The target is a nucleotidyltransferase domain-containing protein from the Rhizobium/Agrobacterium group, possibly one domain of a longer chain.

Target sequence: MTLEERIADAISKAITVTGTMASMDVEILVIGSLAEGRFQEHSDLDFLVRHCPQHLIYAIEGKIEDIVHPFKFDVVYENEIPAHRLDRFTRHAIDARELAERDLPTLGR

The binder is a nanobody, and residues in both chains are numbered sequentially along the sequences shown.

Starting nanobody sequence: QVQLVETGGGLVQPGGSLRLSCTASGFIFDWHPMTWYRQAPGKQRELVAVIGSDGGRTNYTDSVRGRFTISRDNTKNMVYLQMNSLKPEDTAVYYCNVYGNSSWGQGTQVTVSS

Folding the sequences together gives this model.
């Protein structure tokens, strides 16, 4: 599997995570190297949860794991980020569907 | 697991038309961009068309622009490729796929010959 194929696989799985979470009223964005266009062979999938019903907090990570396997992943919850660090996590956050449109070879921007 | 079934191929004369269909399952269809590719004998599979998840954005490789139209029906989990003004160089096996998926259906053969 080439790096390009691995990136496309990662983005497709991120879309599935985002759609599955949305059906449960969980708002989740992509962050980290995938969002920033610097994804590498050993990169993790990193997610930012902007909204999550209290009864689902942390519980959603099992579903995310099942979807993204075999990628490693990390989940950051926005309301748990100290205010002075918030910009570092949010400035490049992107919806997975929008990320996919950025990377498609023929789609406009 | 992703399943893709292409239909609608056939033999047609130059200048003719065909409509390809793709039934897709095993993923959240209306959240993913969809693609059509084709592969002629001895050549690499090439991108033909893409359609965004809501059907609002489309694009095409230059050789088919203006002749082919990609569309989707999110209520039926289907993608289509309307092929008009067909030329012998359009002869290939046509495949649909979901963006980022590395497995392929059987494809559907399109042959444009007099």

Every structure and every verdict on binding here is computed; nothing has been measured in the lab.

The first candidate is I28→L/V50→I/G100→K, made on the starting design, which serves as the parent sequence. In the parent, I28 (CDR1) sits against T16 and G19 on a target helix, V50 (CDR2) meets L107 in a target loop, and G100 (CDR3) only grazes A8, D9 and S12. The three replacements together give a large predicted loss. The model no longer settles on a reliable binding pose, so no new contacts can be read and the loss cannot be assigned to any one replacement. The parent sequence is kept.

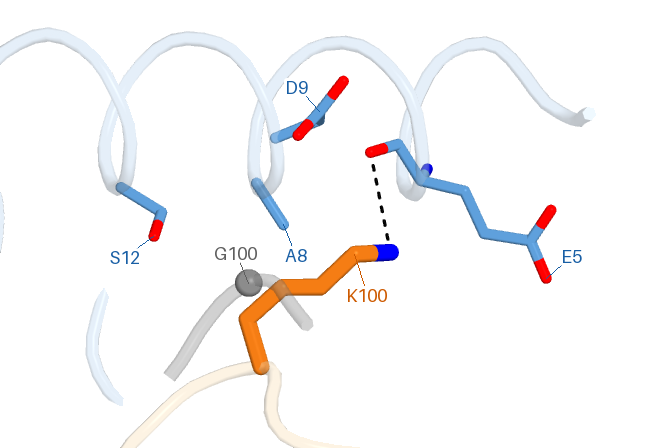
Close-up of G100→K, with the old side chain in gray, the new one in orange and target residues E5, A8, D9 and S12 in blue. These views use one predicted model apiece and draw its polar contacts as dashes; some don't hold up in repeat predictions, and the text doesn't count them.

The next candidate carries H32→L alone. H32, in CDR1, contacts I15 and T16 of the target, and its side chain hydrogen-bonds to T16 and to the backbone of S12. Predicted binding is greatly reduced, and the pose becomes too uncertain to interpret. Leucine is apolar and cannot form either hydrogen bond, which probably contributes. The parent sequence stays as it was.

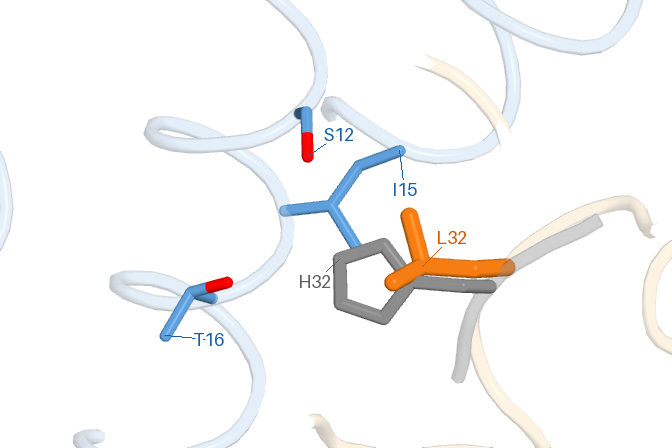
Close-up of H32→L beside target residues S12, I15 and T16.

P33→S changes the neighboring CDR1 position. P33 rests against A100, near the end of a target helix, and L104 in the loop that follows. This single replacement is predicted to impair binding severely, again without a dependable pose. Serine is smaller and more polar than proline, so it likely offers less to these two apolar residues. The parent sequence is unchanged.

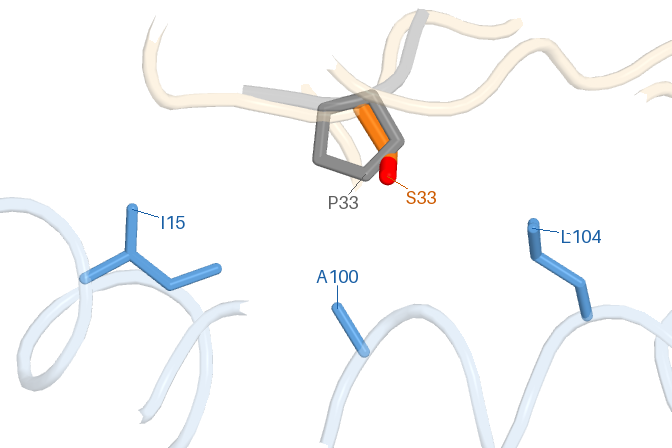
Close-up of P33→S with target residues I15, A100 and L104.

I28→S tests position 28 by itself, where isoleucine touches the target's T16 and G19. Predicted binding is essentially unchanged. S28 has no lasting contact with the target, which suggests that the isoleucine's contacts at this edge contribute little. With no predicted gain, the replacement is not carried forward.

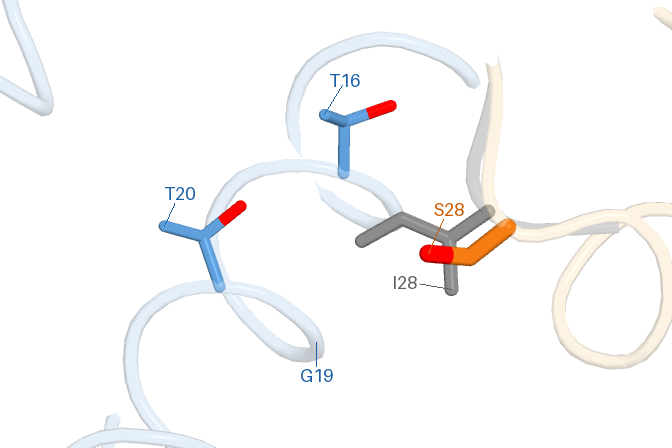
Close-up of I28→S near target residues T16, G19 and T20.

The candidate R57→L/N59→D/G100→R alters two CDR2 positions and one in CDR3. R57 contacts E101 of the target and forms a salt bridge with it, while N59 lightly touches L107 and G100 skims A8, D9 and S12. The combination is expected to reduce affinity by a wide margin, and no trustworthy pose emerges. Leucine cannot form the salt bridge to E101, a plausible part of the problem, but the three effects cannot be separated. The parent sequence remains.

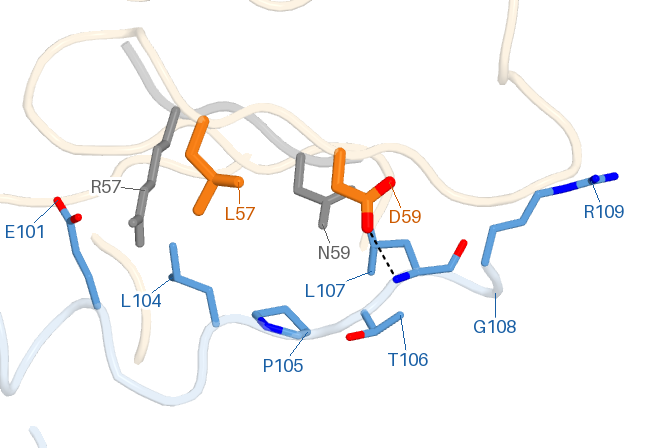
Close-up of R57→L and N59→D, with target residues E101, L104, P105, T106, L107, G108 and R109.

I28→L/S53→A/Y99→R comes next. I28 meets T16 and G19, S53 (CDR2) makes slight contact with R97, and Y99 (CDR3) lies against A8 and I11 while its backbone hydrogen-bonds to S12. The result is a large predicted loss with no clear binding pose. Replacing an aromatic ring with a charged chain beside A8 and I11 is a likely contributor, though the other two replacements cloud the reading. The parent sequence does not change.

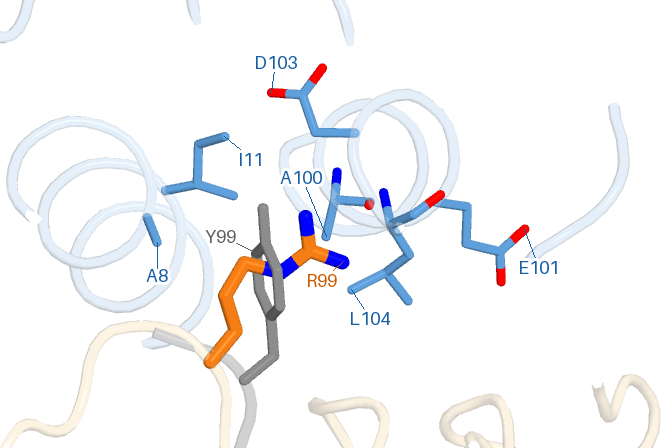
Close-up of Y99→R, laid onto the earlier design's pose, with target residues A8, I11, A100, E101, D103 and L104.

H32→F returns to the CDR1 position that touches I15 and T16 and hydrogen-bonds to T16 and the S12 backbone. This replacement is predicted to improve binding. F32 gives up both hydrogen bonds and sits against S12 and I15. Elsewhere, R57 adds a salt bridge with E98 and Y99 reaches D103, while W31 loses I15 and Y99 loses its backbone hydrogen bond to S12. A likely reason is that an apolar aromatic ring suits I15 better than histidine does. H32→F is carried forward, so the parent sequence now has F32.

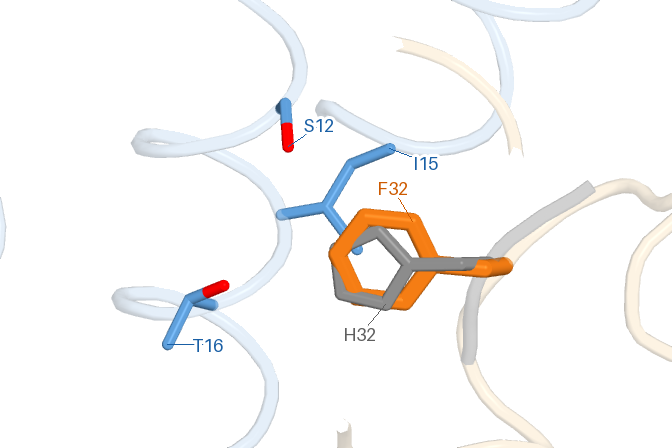
Close-up of H32→F with target residues S12, I15 and T16.

On this new parent sequence, the candidate V50→P/G52→L/Y99→G changes CDR2 twice and CDR3 once. V50 now contacts L104, and G52 barely meets E101. Y99 has a broad footprint on A8, I11, A100, D103 and L104, plus a hydrogen bond to D103. Binding is predicted to be strongly impaired, and the pose is unreliable. Glycine has no side chain to replace the tyrosine's contacts, a probable factor, although the other two replacements may also matter. The F32 parent stays.

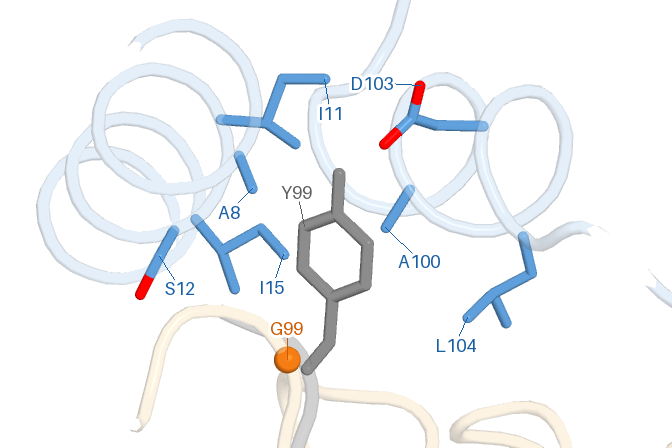
Close-up of Y99→G, laid onto the earlier design's pose, with target residues A8, I11, S12, I15, A100, D103 and L104.

G52→K places a positive charge in CDR2, where glycine only brushes the target's E101. Predicted binding is reduced. K52 does contact E101 and forms a salt bridge with it, but R57 loses its salt bridges with both E101 and E98. The new charge therefore seems to displace an existing interaction rather than add to it. The parent sequence is kept.

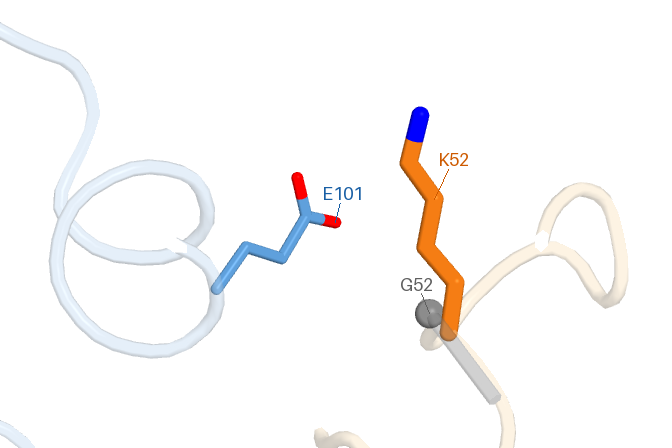
Close-up of G52→K beside target residue E101.

In F32→L/S53→G/Y99→L, two aromatic residues become leucine. F32 contacts S12 and I15; S53 lightly touches R97 and E101; Y99 covers A8, I11, A100, D103 and L104 and hydrogen-bonds to D103. The candidate shows a large predicted loss. L32 keeps S12 and I15, and G53 still grazes E101. L99 holds A8 and I11, adds S12 and forms a backbone hydrogen bond there, but loses A100, D103 and L104. W31 gains I15, while P33 loses A100. The narrower reach at position 99 may explain part of the loss, but the replacements are not separated here. The parent sequence is unchanged.

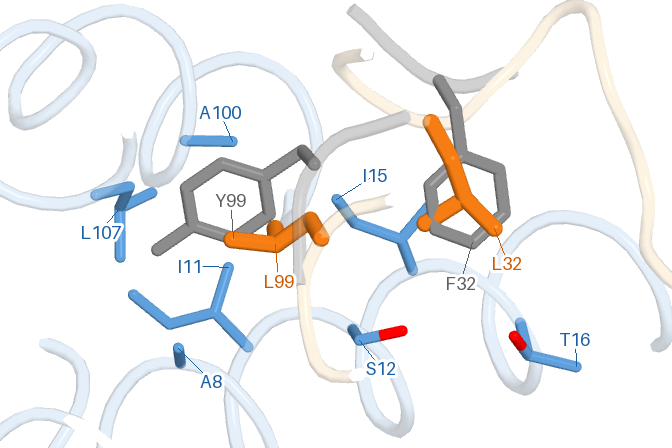
Close-up of Y99→L and F32→L, with target residues A8, I11, S12, I15, T16, A100 and L107.

G52→H/N59→D/Y99→P follows. G52 makes marginal contact with E101, N59 sits against L107, and Y99 has the same broad contacts and D103 hydrogen bond as before. Affinity is expected to fall sharply, and the model finds no convincing pose. Proline lacks the tyrosine's aromatic ring and hydroxyl, which probably hurts, but the share of each replacement is unknown. The parent sequence stays.

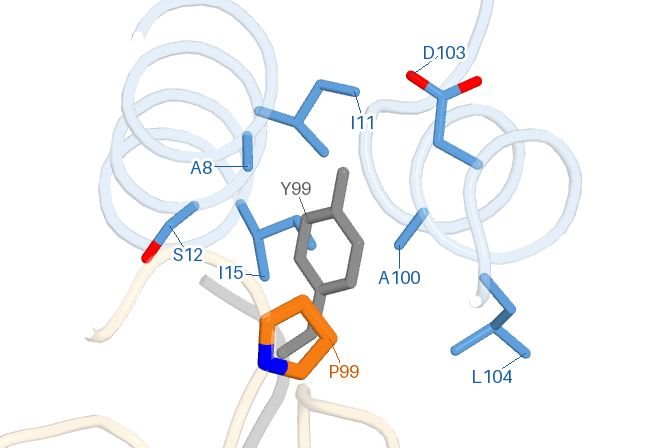
Close-up of Y99→P with target residues A8, I11, S12, I15, A100, D103 and L104.

W31→Y exchanges one aromatic residue for another in CDR1. W31 lies against T18, G19, A22 and R97 of the target. The outcome is a predicted gain. Y31 keeps T18, G19 and R97, drops A22 and picks up I15, while R57 loses its salt bridge with E98. The contacts are a trade rather than a clear increase, so they do not fully explain the improvement. W31→Y joins F32 in the parent sequence.

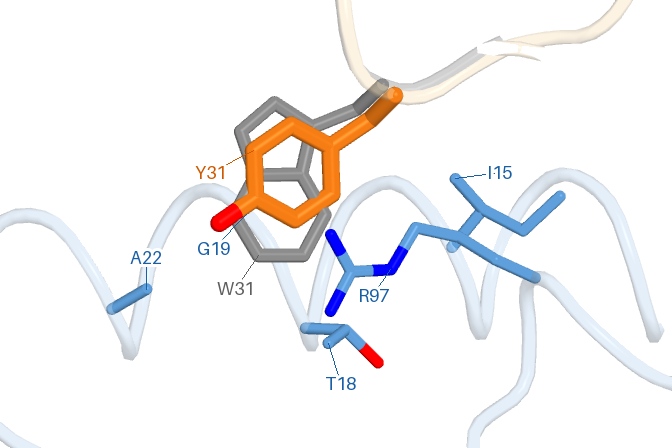
Close-up of W31→Y with target residues I15, T18, G19, A22 and R97.

The candidate G52→V/G56→K/S102→N changes two CDR2 positions and one in CDR3. G52 just touches E101, while G56 and S102 have no steady contact with the target. Predicted binding is improved. V52 now packs against E101, K56 and N102 still have no lasting contact, and N59 loses a hydrogen bond to the backbone of T106. The valine contact is the only visible addition, but the three replacements arrive together and none can be credited alone. All three enter the parent sequence.

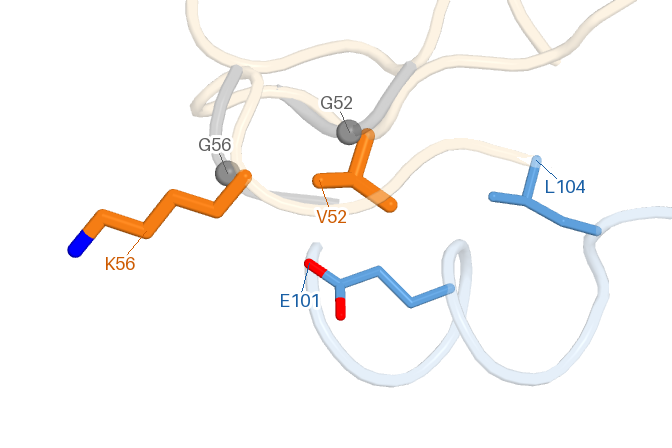
Close-up of G52→V and G56→K near target residues E101 and L104.

F32→N puts a small polar side chain where phenylalanine contacts S12 and I15. It is predicted to impair binding. N32 only skims I15, and the neighboring Y31 loses its own contact with I15. Asparagine is probably too polar, and lacks the ring needed, to cover this apolar residue. The parent sequence keeps F32.

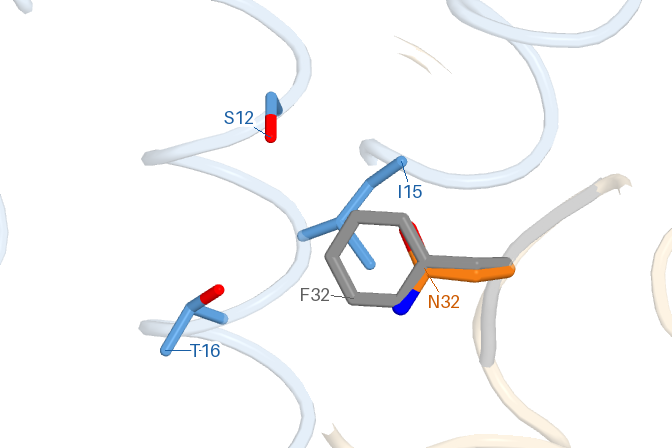
Close-up of F32→N with target residues S12, I15 and T16.

Y99→N is a single change in CDR3. In the current parent, Y99 contacts A8, I11, A100 and D103 and hydrogen-bonds to D103. The replacement brings a large predicted loss. N99 retains only a backbone hydrogen bond to S12, and all of the tyrosine's packing disappears. The smaller, polar side chain likely cannot fill the same space. Y99 remains in the parent sequence.

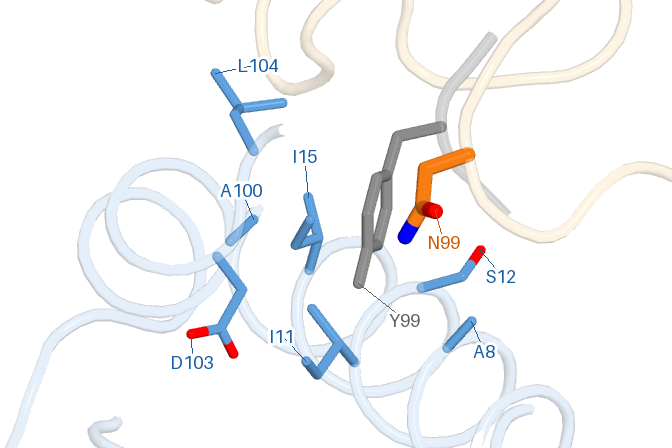
Close-up of Y99→N with target residues A8, I11, S12, I15, A100, D103 and L104.

G100→R isolates the CDR3 position next door, where glycine lightly touches A8 and S12. Predicted binding is reduced. R100 packs against A8, but Y31 loses I15. The long, charged side chain gains contact only with a small apolar residue and forms no salt bridge, which may be a poor exchange. The parent sequence is unaltered.

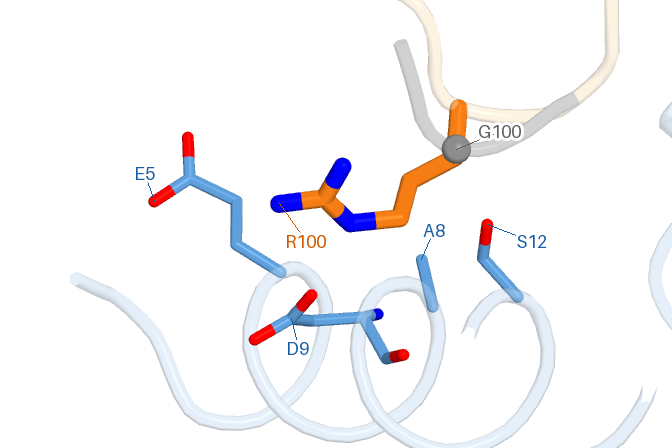
Close-up of G100→R with target residues E5, A8, D9 and S12.

F32→L appears here alone, replacing the ring that meets S12 and I15 with a branched apolar chain. Affinity is expected to drop by a large amount. L32 still contacts I15 but not S12. N59 regains a hydrogen bond to the T106 backbone and Y99 adds L104, yet neither offsets the loss. Losing the aromatic ring is a reasonable explanation, although the contacts do not show why leucine fares worse than asparagine. The parent sequence retains F32.

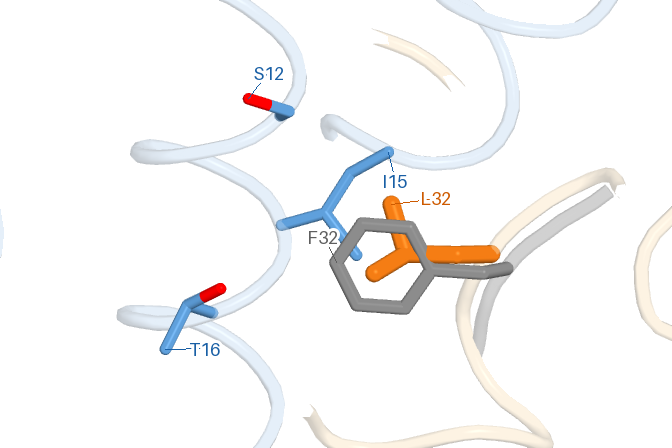
Close-up of F32→L with target residues S12, I15 and T16.

F32→L/P33→I/R57→S combines that replacement with two others. F32 touches S12 and I15, P33 rests on A100 and L104, and R57 holds a salt bridge with E101. Together they produce a large predicted loss and no dependable pose. F32→L alone already causes a large loss, so this candidate says little about P33→I or R57→S. The parent sequence is kept.

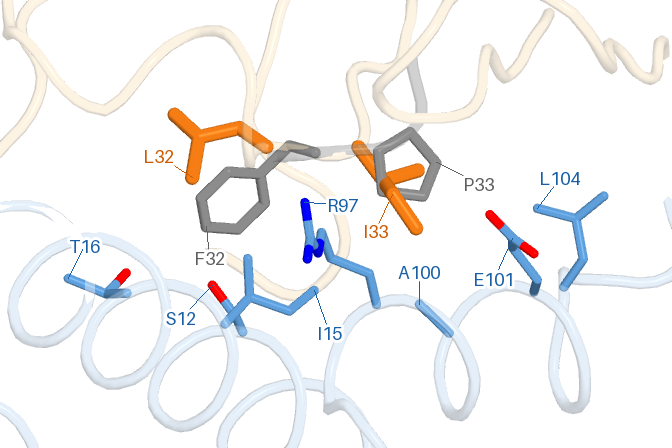
Close-up of P33→I and F32→L, with target residues S12, I15, T16, R97, A100, E101 and L104.

Y99→T swaps the tyrosine that contacts A8, I11, A100 and D103, and hydrogen-bonds to D103, for a short polar residue. Binding is predicted to be severely impaired, with no reliable pose. Threonine keeps a hydroxyl but has no aromatic ring, so a hydroxyl alone is apparently not enough. The parent sequence stands.

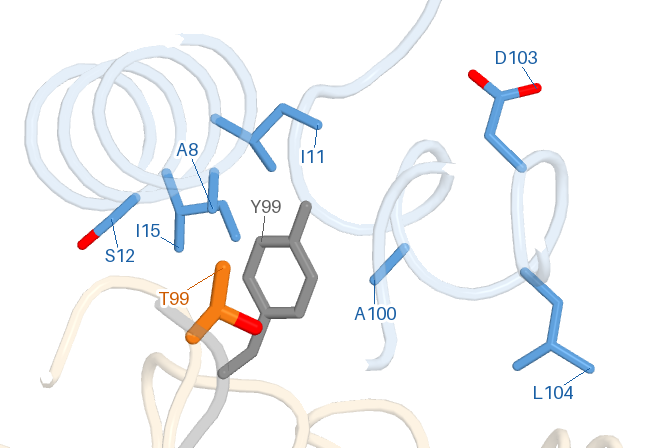
Close-up of Y99→T with target residues A8, I11, S12, I15, A100, D103 and L104.

The overall best is therefore the parent sequence carrying W31→Y, H32→F, G52→V, G56→K and S102→N, with a large predicted gain over the starting design.

Final nanobody sequence: QVQLVETGGGLVQPGGSLRLSCTASGFIFDYFPMTWYRQAPGKQRELVAVIVSDGKRTNYTDSVRGRFTISRDNTKNMVYLQMNSLKPEDTAVYYCNVYGNNSWGQGTQVTVSS

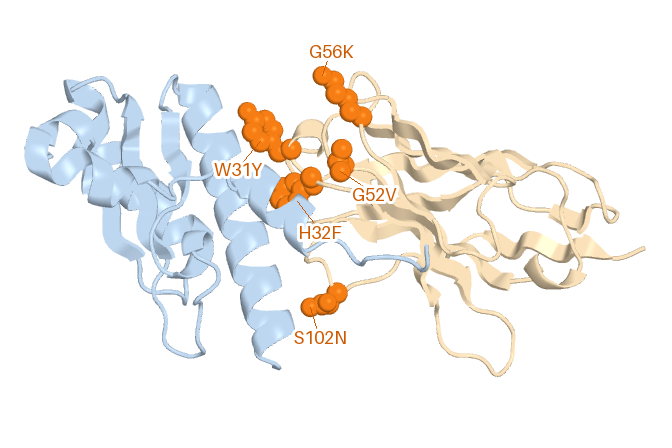
The whole final complex, with the target in pale blue, the binder in pale orange and the side chains that differ from the start as orange spheres.

The predictions favor a binder that lays aromatic and apolar side chains over the target's helices and the loop beside them. Position 99 matters most clearly: tyrosine covers A8, I11, A100 and D103 and hydrogen-bonds to D103, while asparagine and threonine, each tested alone, bring large predicted losses. Arginine, glycine, leucine and proline also appear there only in candidates that do badly, but always with other replacements.

Position 32 favors phenylalanine against S12 and I15. Histidine is tolerated but predicted to be weaker, and asparagine and leucine are both unfavorable. At position 31, tyrosine is preferred over tryptophan, the only alternative tried. Proline at 33 suits A100 and L104, and serine there is strongly unfavorable.

Near E101, the predictions favor leaving the salt bridge to R57. Lysine at position 52 takes over that acid and lowers predicted binding, while valine at 52 belongs to a favorable trio whose individual effects are unknown. R57 itself is changed only in combinations, so its own importance is likely but unproven. L47, V50 and N59 line the loop around P105 and L107, without a single-replacement test of any of them. Position 28 is more permissive, since serine there changes little. At position 100, glycine is the safer choice: arginine alone reduces predicted binding, and lysine appears only in a combination that does badly.